Target, endoribonuclease YbeY from an Actinomycetota bacterium: MPFKDCISRFRLNSCWQFTEGFNLKVFVLNRQDKIIIDLNLFKKVASYIAGKFDRDNKTELNVIFTDRNEIRQLNKKYRNKDIPTDVLSFSYNQIVDQKSRKIKEAFNREHGFSMVGEIIISPEVALENIDSSIKDSDKDWNLNRELSLLIIHGILHIYNYDHEERYDRIGMESLQNSLINDVRINFNI

Starting minibinder: MKKKKGRFDFLELLDMAEKAAKNKDAAEELAKEYGLDDIDVDDVKNDEDLIDAAAEILIKLAKK

Predicted starting complex, target first:
């Protein structure tokens, strides 16, 4: 059999190899020029990780790399913190404002795809946060690993609310560690 | 400026659409600001029509 156990059907958080029928689009937007970013790598990483959790047809996810100043402005506007941060994530499956939810629903009907979330990252701030001991042993790997970890954090946040599953802090840390190790192996980072 | 190249993120689009959904004048002002001349709010009769107009503005801005 060249296919890998495609007869079996399990939940995504169970061991399986087949998720036919899902149609997730990931867009990676680069809005900064301070740090060189391999956009194709992170499109693949985000698609791979989000594909493990996405259960809907015709969904969209944005990953946005922005500069320190722009992410500081977003952090101030949406989190009331006037300080740069490495990542902000927004889930659009749980929009509380009823008018905003109706607008999103109308947009999804006309667009044909549902925007489930956005992950906004400052590579500048991520680079500053890298542990120097790890940096000494694998500098280029450390930044790609750090950005992948931030993408994983954002995806878990977006889909954790969407799936109504509860993860305590220890469970979330264990899942994140498993996912980053999987990414390191599959994308050689 | 390279920072504004490409598509609006959805957070920006949603913020603009919410502003446009306040009333007819707000929707018309936003459409004019971004050169969306084919959006006509004269037929808006209720909040649902206004929400549909705001969604149309959002869709046209997303098609960059």

Nothing here was measured; all structures and outcomes are computed predictions.

## Variant 1: D52V

Binder D52, in helix 3, had no consistent contact with the target. Relative to the starting design, D52V made a poorer predicted binder and was dropped. The variant could not be placed reliably on the target, so contacts did not explain the loss.

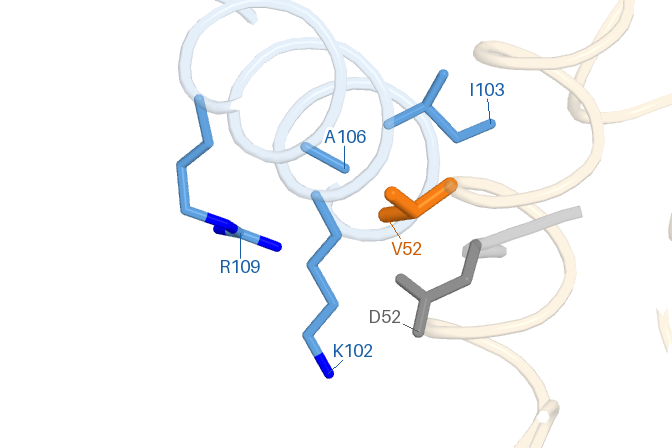
D52V overlaid on the earlier pose, with the old side chain gray, the new one orange and target K102, I103, A106 and R109 blue. Throughout, dashed lines are the polar contacts of just the one model drawn; a bond that most other predictions lack is treated as absent in the text.

## Variant 2: D9I/A21P

Binder loop residue D9 formed a salt bridge with target R31, touched I64 and lay near the like-charged E118. Binder A21, in helix 1, touched target K99 and shared a backbone hydrogen bond with it. Introduced together, the substitutions produced no net change in predicted binding and were not kept. The pose shifted, with I9 against target I64 and E118 and P21 disengaged. A benefit at one position may have offset a cost at the other.

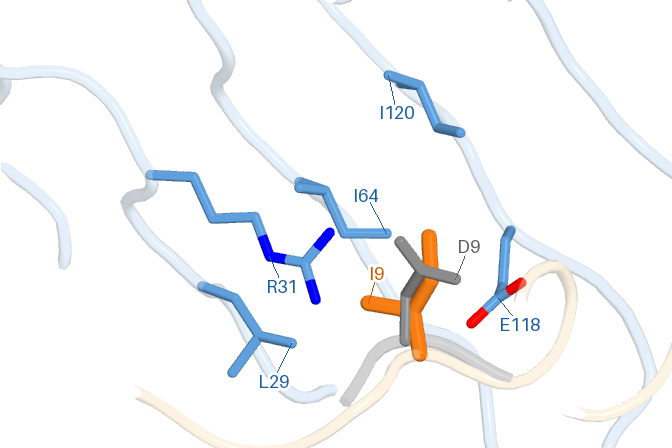
D9I among target R31, I64, E118 and I120.

## Variant 3: E12D/A54Q

Binder E12, in helix 1, formed a salt bridge with target R31, while A54, in helix 3, grazed target I103. When E12D/A54Q was applied, predicted binding went down sharply, and the pair was discarded. No reliable complex emerged. Glutamine may have been too large for the space beside target I103, but it was never tested alone.

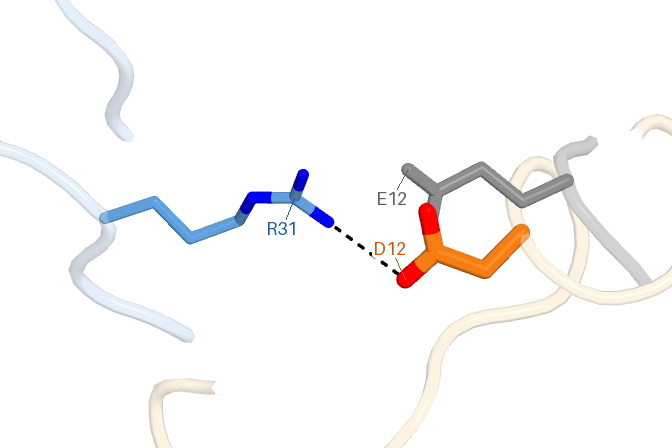
E12D beside target R31.

## Variant 4: D9A

This substitution trimmed the binder aspartate that lay among target R31, I64 and E118. Engineered into the starting design, D9A tightened modelled binding and was carried forward. A9 only brushed those residues, and binder L11 gained a backbone hydrogen bond to target Y92. Removing a negative charge near target E118 probably outweighed the lost salt bridge.

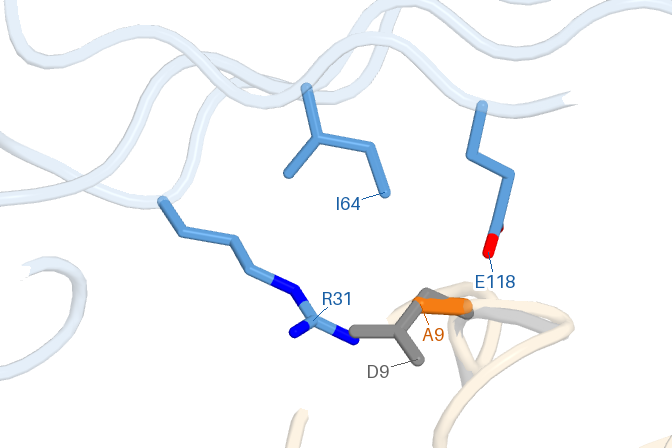
D9A with target R31, I64 and E118.

## Variant 5: D47W/A62M

In binder helix 3, D47 skimmed target K99 and A62 rested on target F107. Given D47W/A62M, the model expected diminished binding, so neither was kept. W47 lay against target K99 and K102, and M62 against F107 and H111, but the backbone bond from binder L11 to target Y92 disappeared. That loss may have cost more than the added packing returned.

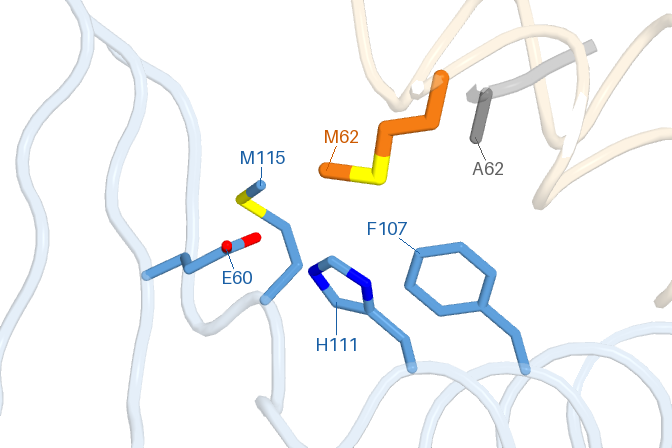
A62M among target E60, F107, H111 and M115.

## Variant 6: A9R/I51E

Binder A9 lightly touched target R31, I64 and E118, and I51, in helix 3, leaned on target K99 and K102. With A9R/I51E, predicted binding ranked far below the best design so far, which stood. R9 formed a salt bridge with target E70 but lay against the positive R31. E51 kept only a glancing contact with target K102, and hydrogen bonds to target Y92 and S100 were lost. Charge repulsion and lost hydrophobic packing were both plausible causes.

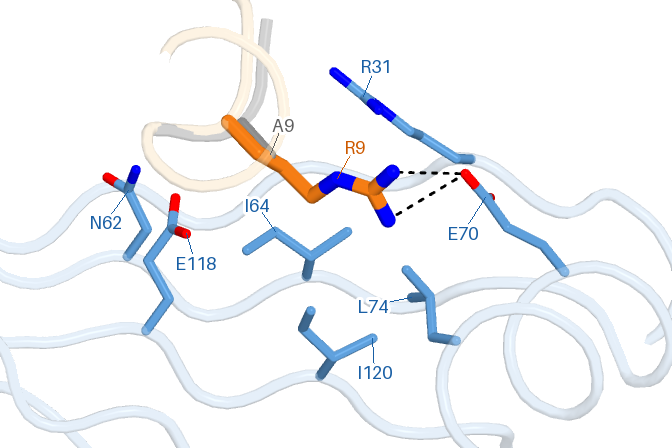
A9R near target R31, I64, E70 and E118.

## Variant 7: L11Q

Binder L11, in helix 1, sat against target Y78 and F90, with backbone hydrogen bonds to Y92 and E118. Relative to the best design so far, L11Q made a better predicted binder and joined D9A. Q11 kept those contacts and added a side-chain hydrogen bond to target Y92, although binder R7 and F10 lost some packing. Glutamine probably suited this site because its stem could lie along aromatic rings while its amide found a polar partner.

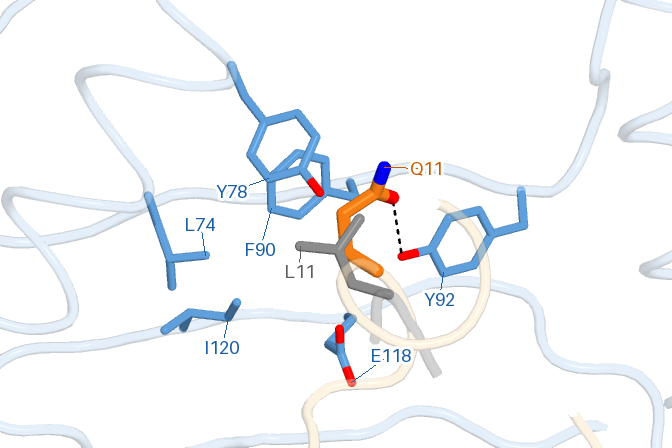
L11Q among target Y78, F90, Y92 and E118.

## Variant 8: R7K/I59K

Binder loop residue R7 touched target L29 and made a backbone hydrogen bond to R31. Binder I59, in helix 3, met target F107 and E110. Introduced into the best design so far, the pair produced a loss in computed binding and was dropped. These contacts all survived, and K59 added a salt bridge to target E110, so they left the result unexplained. Partly burying a charge beside target F107 was one possible cost.

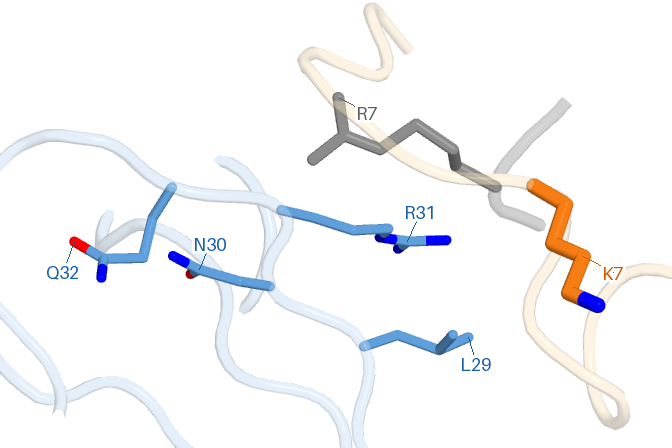
R7K alongside target L29, N30, R31 and Q32.

## Variant 9: K4Y/L14R

Binder loop residue K4 lay near the like-charged target R31, and L14, in helix 1, rested on target Y92. When K4Y/L14R was applied, predicted binding fell steeply, and neither was retained. Y4 touched target R31 and hydrogen-bonded to E70, and R14 still met target Y92. However, binder Q11 lost its packing against target Y78 and F90 and its side-chain bond to Y92. That disruption probably outweighed the loop's new contacts.

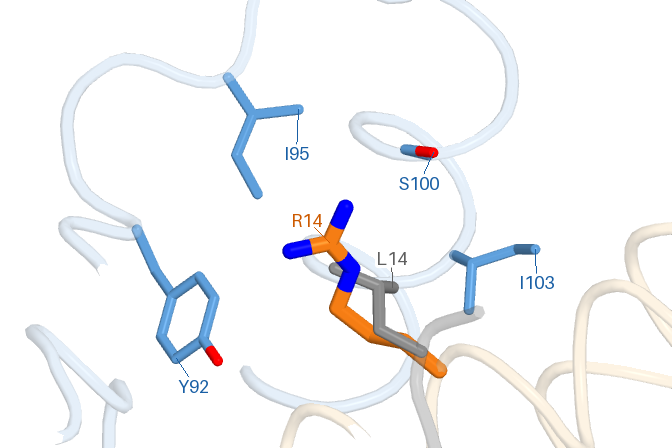
L14R near target Y92, I95, S100 and I103.

## Variant 10: I59L

Binder I59 lay against target F107 and E110. Engineered into the best design so far, I59L preserved predicted binding and was not adopted. Leucine kept target F107 and traded E110 for H111, while other binder contacts moved from target I103 to K99 and A106. The similar hydrophobic side chain apparently made an even exchange.

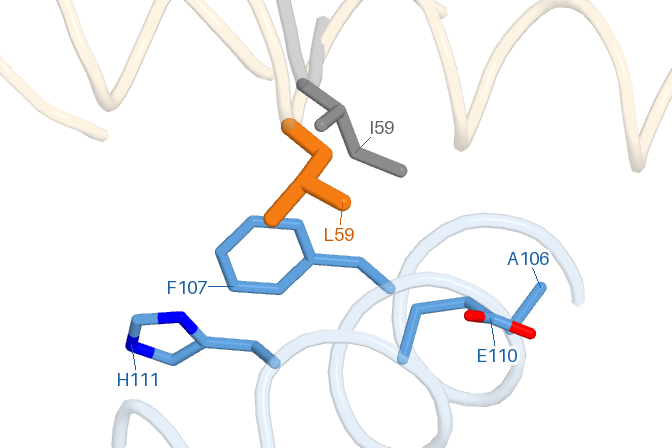
I59L with target A106, F107, E110 and H111.

## Variant 11: F8Q/E48L

Binder loop residue F8 grazed target L29 and R31, and E48, in helix 3, formed a salt bridge with target K102. Given F8Q/E48L, the model expected greatly diminished binding, and the pair was rejected. The binder's placement became uncertain. Losing the salt bridge or the aromatic ring could have mattered, but the two could not be separated.

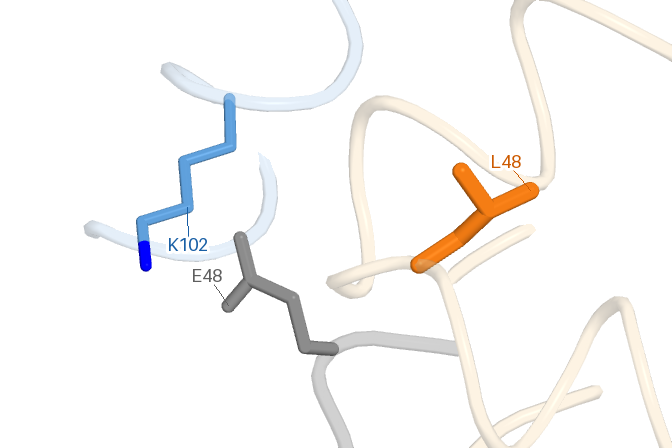
E48L overlaid on the earlier pose, beside target K102.

## Variant 12: K2R/E12D

Binder loop residue K2 had no lasting target contact, while E12 paired with target R31. With K2R/E12D, predicted binding ranked alongside the best design so far, which stayed unchanged. R2 remained free, and D12 switched to a salt bridge with target K77 and a hydrogen bond to Y78, perhaps compensating. This tolerance cast suspicion on A54Q in variant 3, although the background differed.

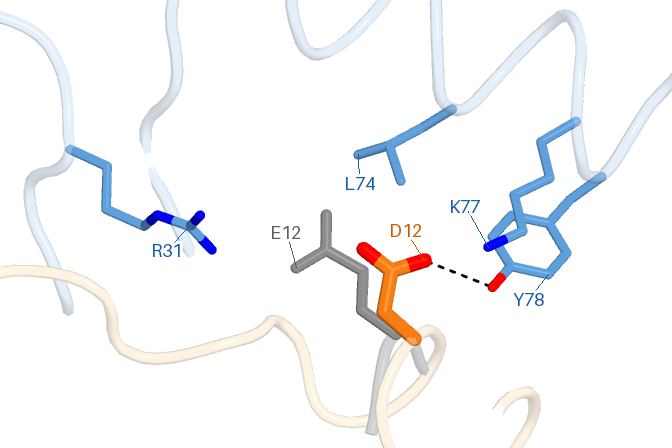
E12D among target R31, L74, K77 and Y78.

## Variant 13: I59L/A62Y

Binder I59 contacted target F107 and E110, while A62 now scarcely reached F107. Relative to the best design so far, I59L/A62Y made a better predicted binder, and both were carried forward. L59 touched target F107, E110 and H111. Y62 settled against target E60, F107, H111 and M115 and hydrogen-bonded to target strand residues E60 and N62. Since I59L alone was neutral, the tyrosine likely supplied the gain, its ring covering nonpolar surface while its hydroxyl reached polar partners.

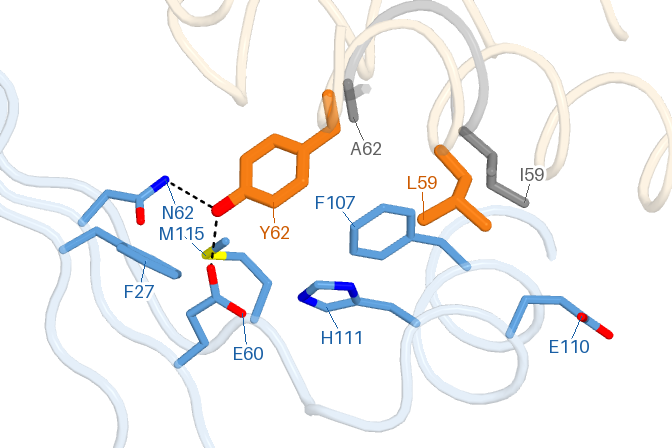
I59L/A62Y with target E60, N62, F107, E110, H111 and M115.

## Variant 14: A9T/E18T

Binder A9 brushed target R31, I64, E118 and I120, and E18, in helix 1, touched and hydrogen-bonded to target S100. Introduced together, the threonines produced a gain in modelled binding and were kept. T9 nestled against target I64 and I120, and T18 retained the S100 bond while touching K99. Compact, uncharged side chains seemed to suit these sites, though neither substitution was isolated.

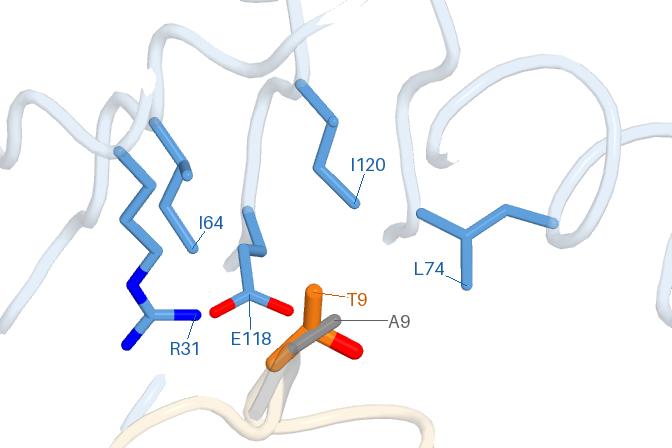
A9T among target R31, I64, E118 and I120.

## Variant 15: E12G/L14F

Binder E12 now lay on target L74 and Y78, near the like-charged E70, and L14 touched target Y92. When E12G/L14F was applied, predicted binding dropped sharply, and both were discarded. G12 lost contact, while F14 extended to target K104 and M115. The binder's loop lost links to target E70, R31 and I120. Glycine may have destabilized helix 1, or the larger ring may have displaced it.

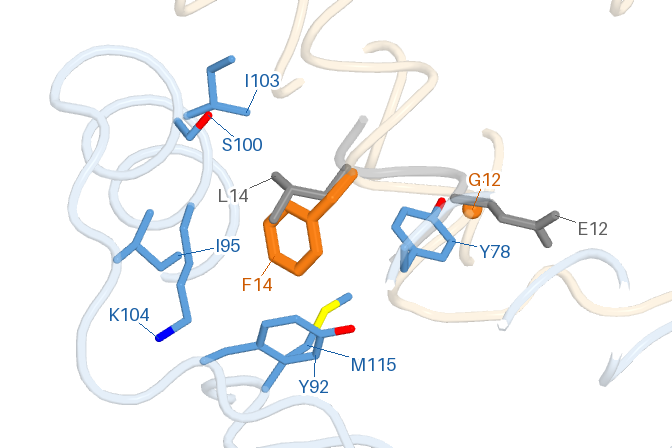
E12G/L14F with target Y78, Y92, K104 and M115.

## Variant 16: L58F

Binder L58, in helix 3, rested against target F107. Engineered into the best design so far, L58F loosened predicted binding and was dropped. F58 reached target I103 as well as F107, but binder K3 lost its salt bridge to target E70. The extra bulk perhaps altered how the binder sat.

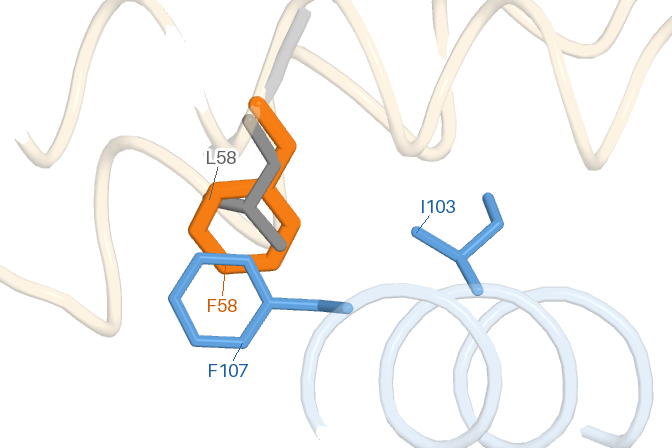
L58F beside target I103 and F107.

## Variant 17: R7D

Binder R7 now lay against target R31 and retained its backbone hydrogen bond to it. Given R7D, the model expected unaltered binding, and arginine stayed. D7 lost the packing but kept the bond, and binder G6 also made a backbone bond to target R31. Tolerance of a charge reversal suggested that this position worked mainly through its backbone.

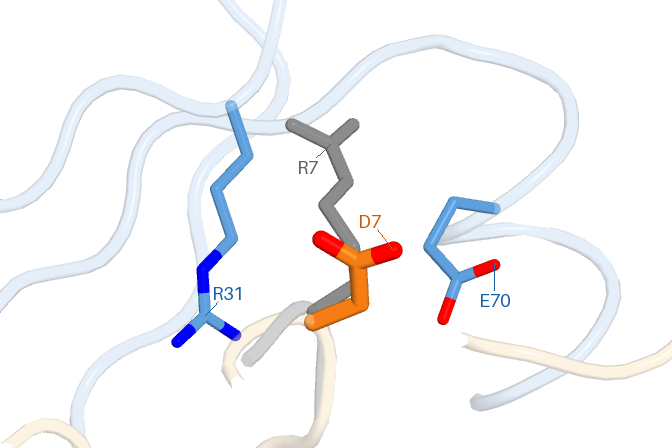
R7D near target R31 and E70.

## Variant 18: E12Q

Binder E12 touched target L74 and Y78, with its charge close to E70. With E12Q, predicted binding ranked level with the best design so far, and the substitution was not kept. Q12 held the same packing without the repulsion. Losses elsewhere, including binder K3's salt bridge to target E70 and Q11's backbone bond to target E118, may have cancelled the benefit.

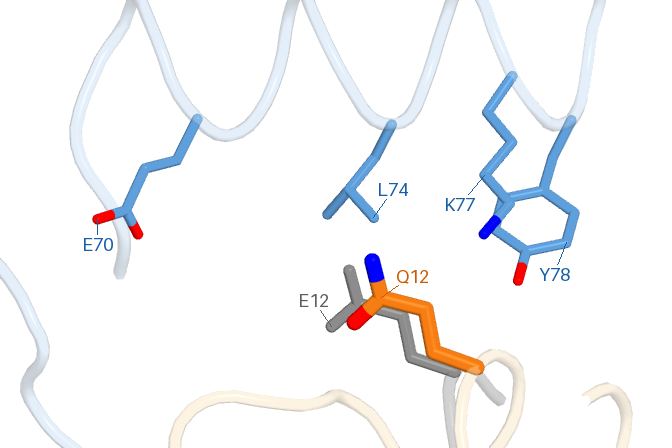
E12Q among target E70, L74, K77 and Y78.

## The final design

The best design overall was variant 14, which carried D9T/L11Q/E18T/I59L/A62Y relative to the start. It was predicted to bind far better than the starting design, with a confidently modelled interface.

Final sequence: MKKKKGRFTFQELLDMATKAAKNKDAAEELAKEYGLDDIDVDDVKNDEDLIDAAAEILLKLYKK

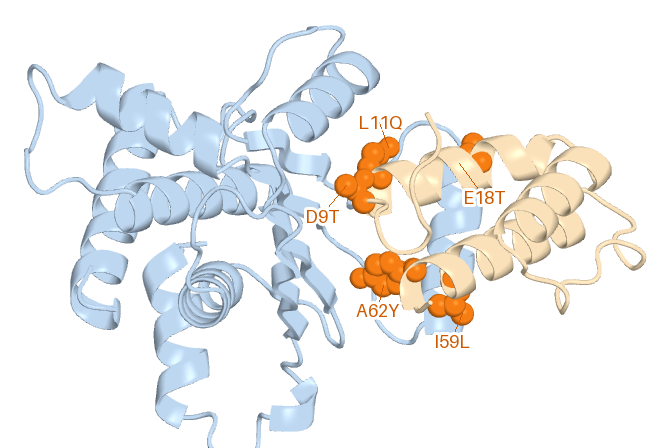
The final complex, with the target pale blue, the binder pale orange and the changed side chains as orange spheres.

## What the predictions favored

Where the binder's loop entered helix 1, the predictions favored a small, uncharged residue at position 9, facing target I64 and I120, and glutamine at 11, among target Y78, F90 and Y92. Binder F10, never substituted, lay against target Y92, K104, F107 and M115, and backbone hydrogen bonds to target R31, Y92 and E118 held this segment. Further along, binder L14 covered target Y92, D15 paired with target K77, and T18 hydrogen-bonded to target S100.

On binder helix 3, they favored aliphatic side chains at 51, 54, 55, 58 and 59, along the target helix bearing I103 and F107. Tyrosine at 62 joined that surface to target E60 and N62.

Binder positions 7 and 12 tolerated some changes in charge. The predictions disfavored aspartate at 9, valine at 52 and phenylalanine at 58. Paired substitutions argued less firmly against charges at 51 and 59, larger residues at 14 and 54, glycine at 12, and replacing F8 and E48. Added bulk often made new contacts without improving predicted binding, especially when existing hydrogen bonds or salt bridges were lost.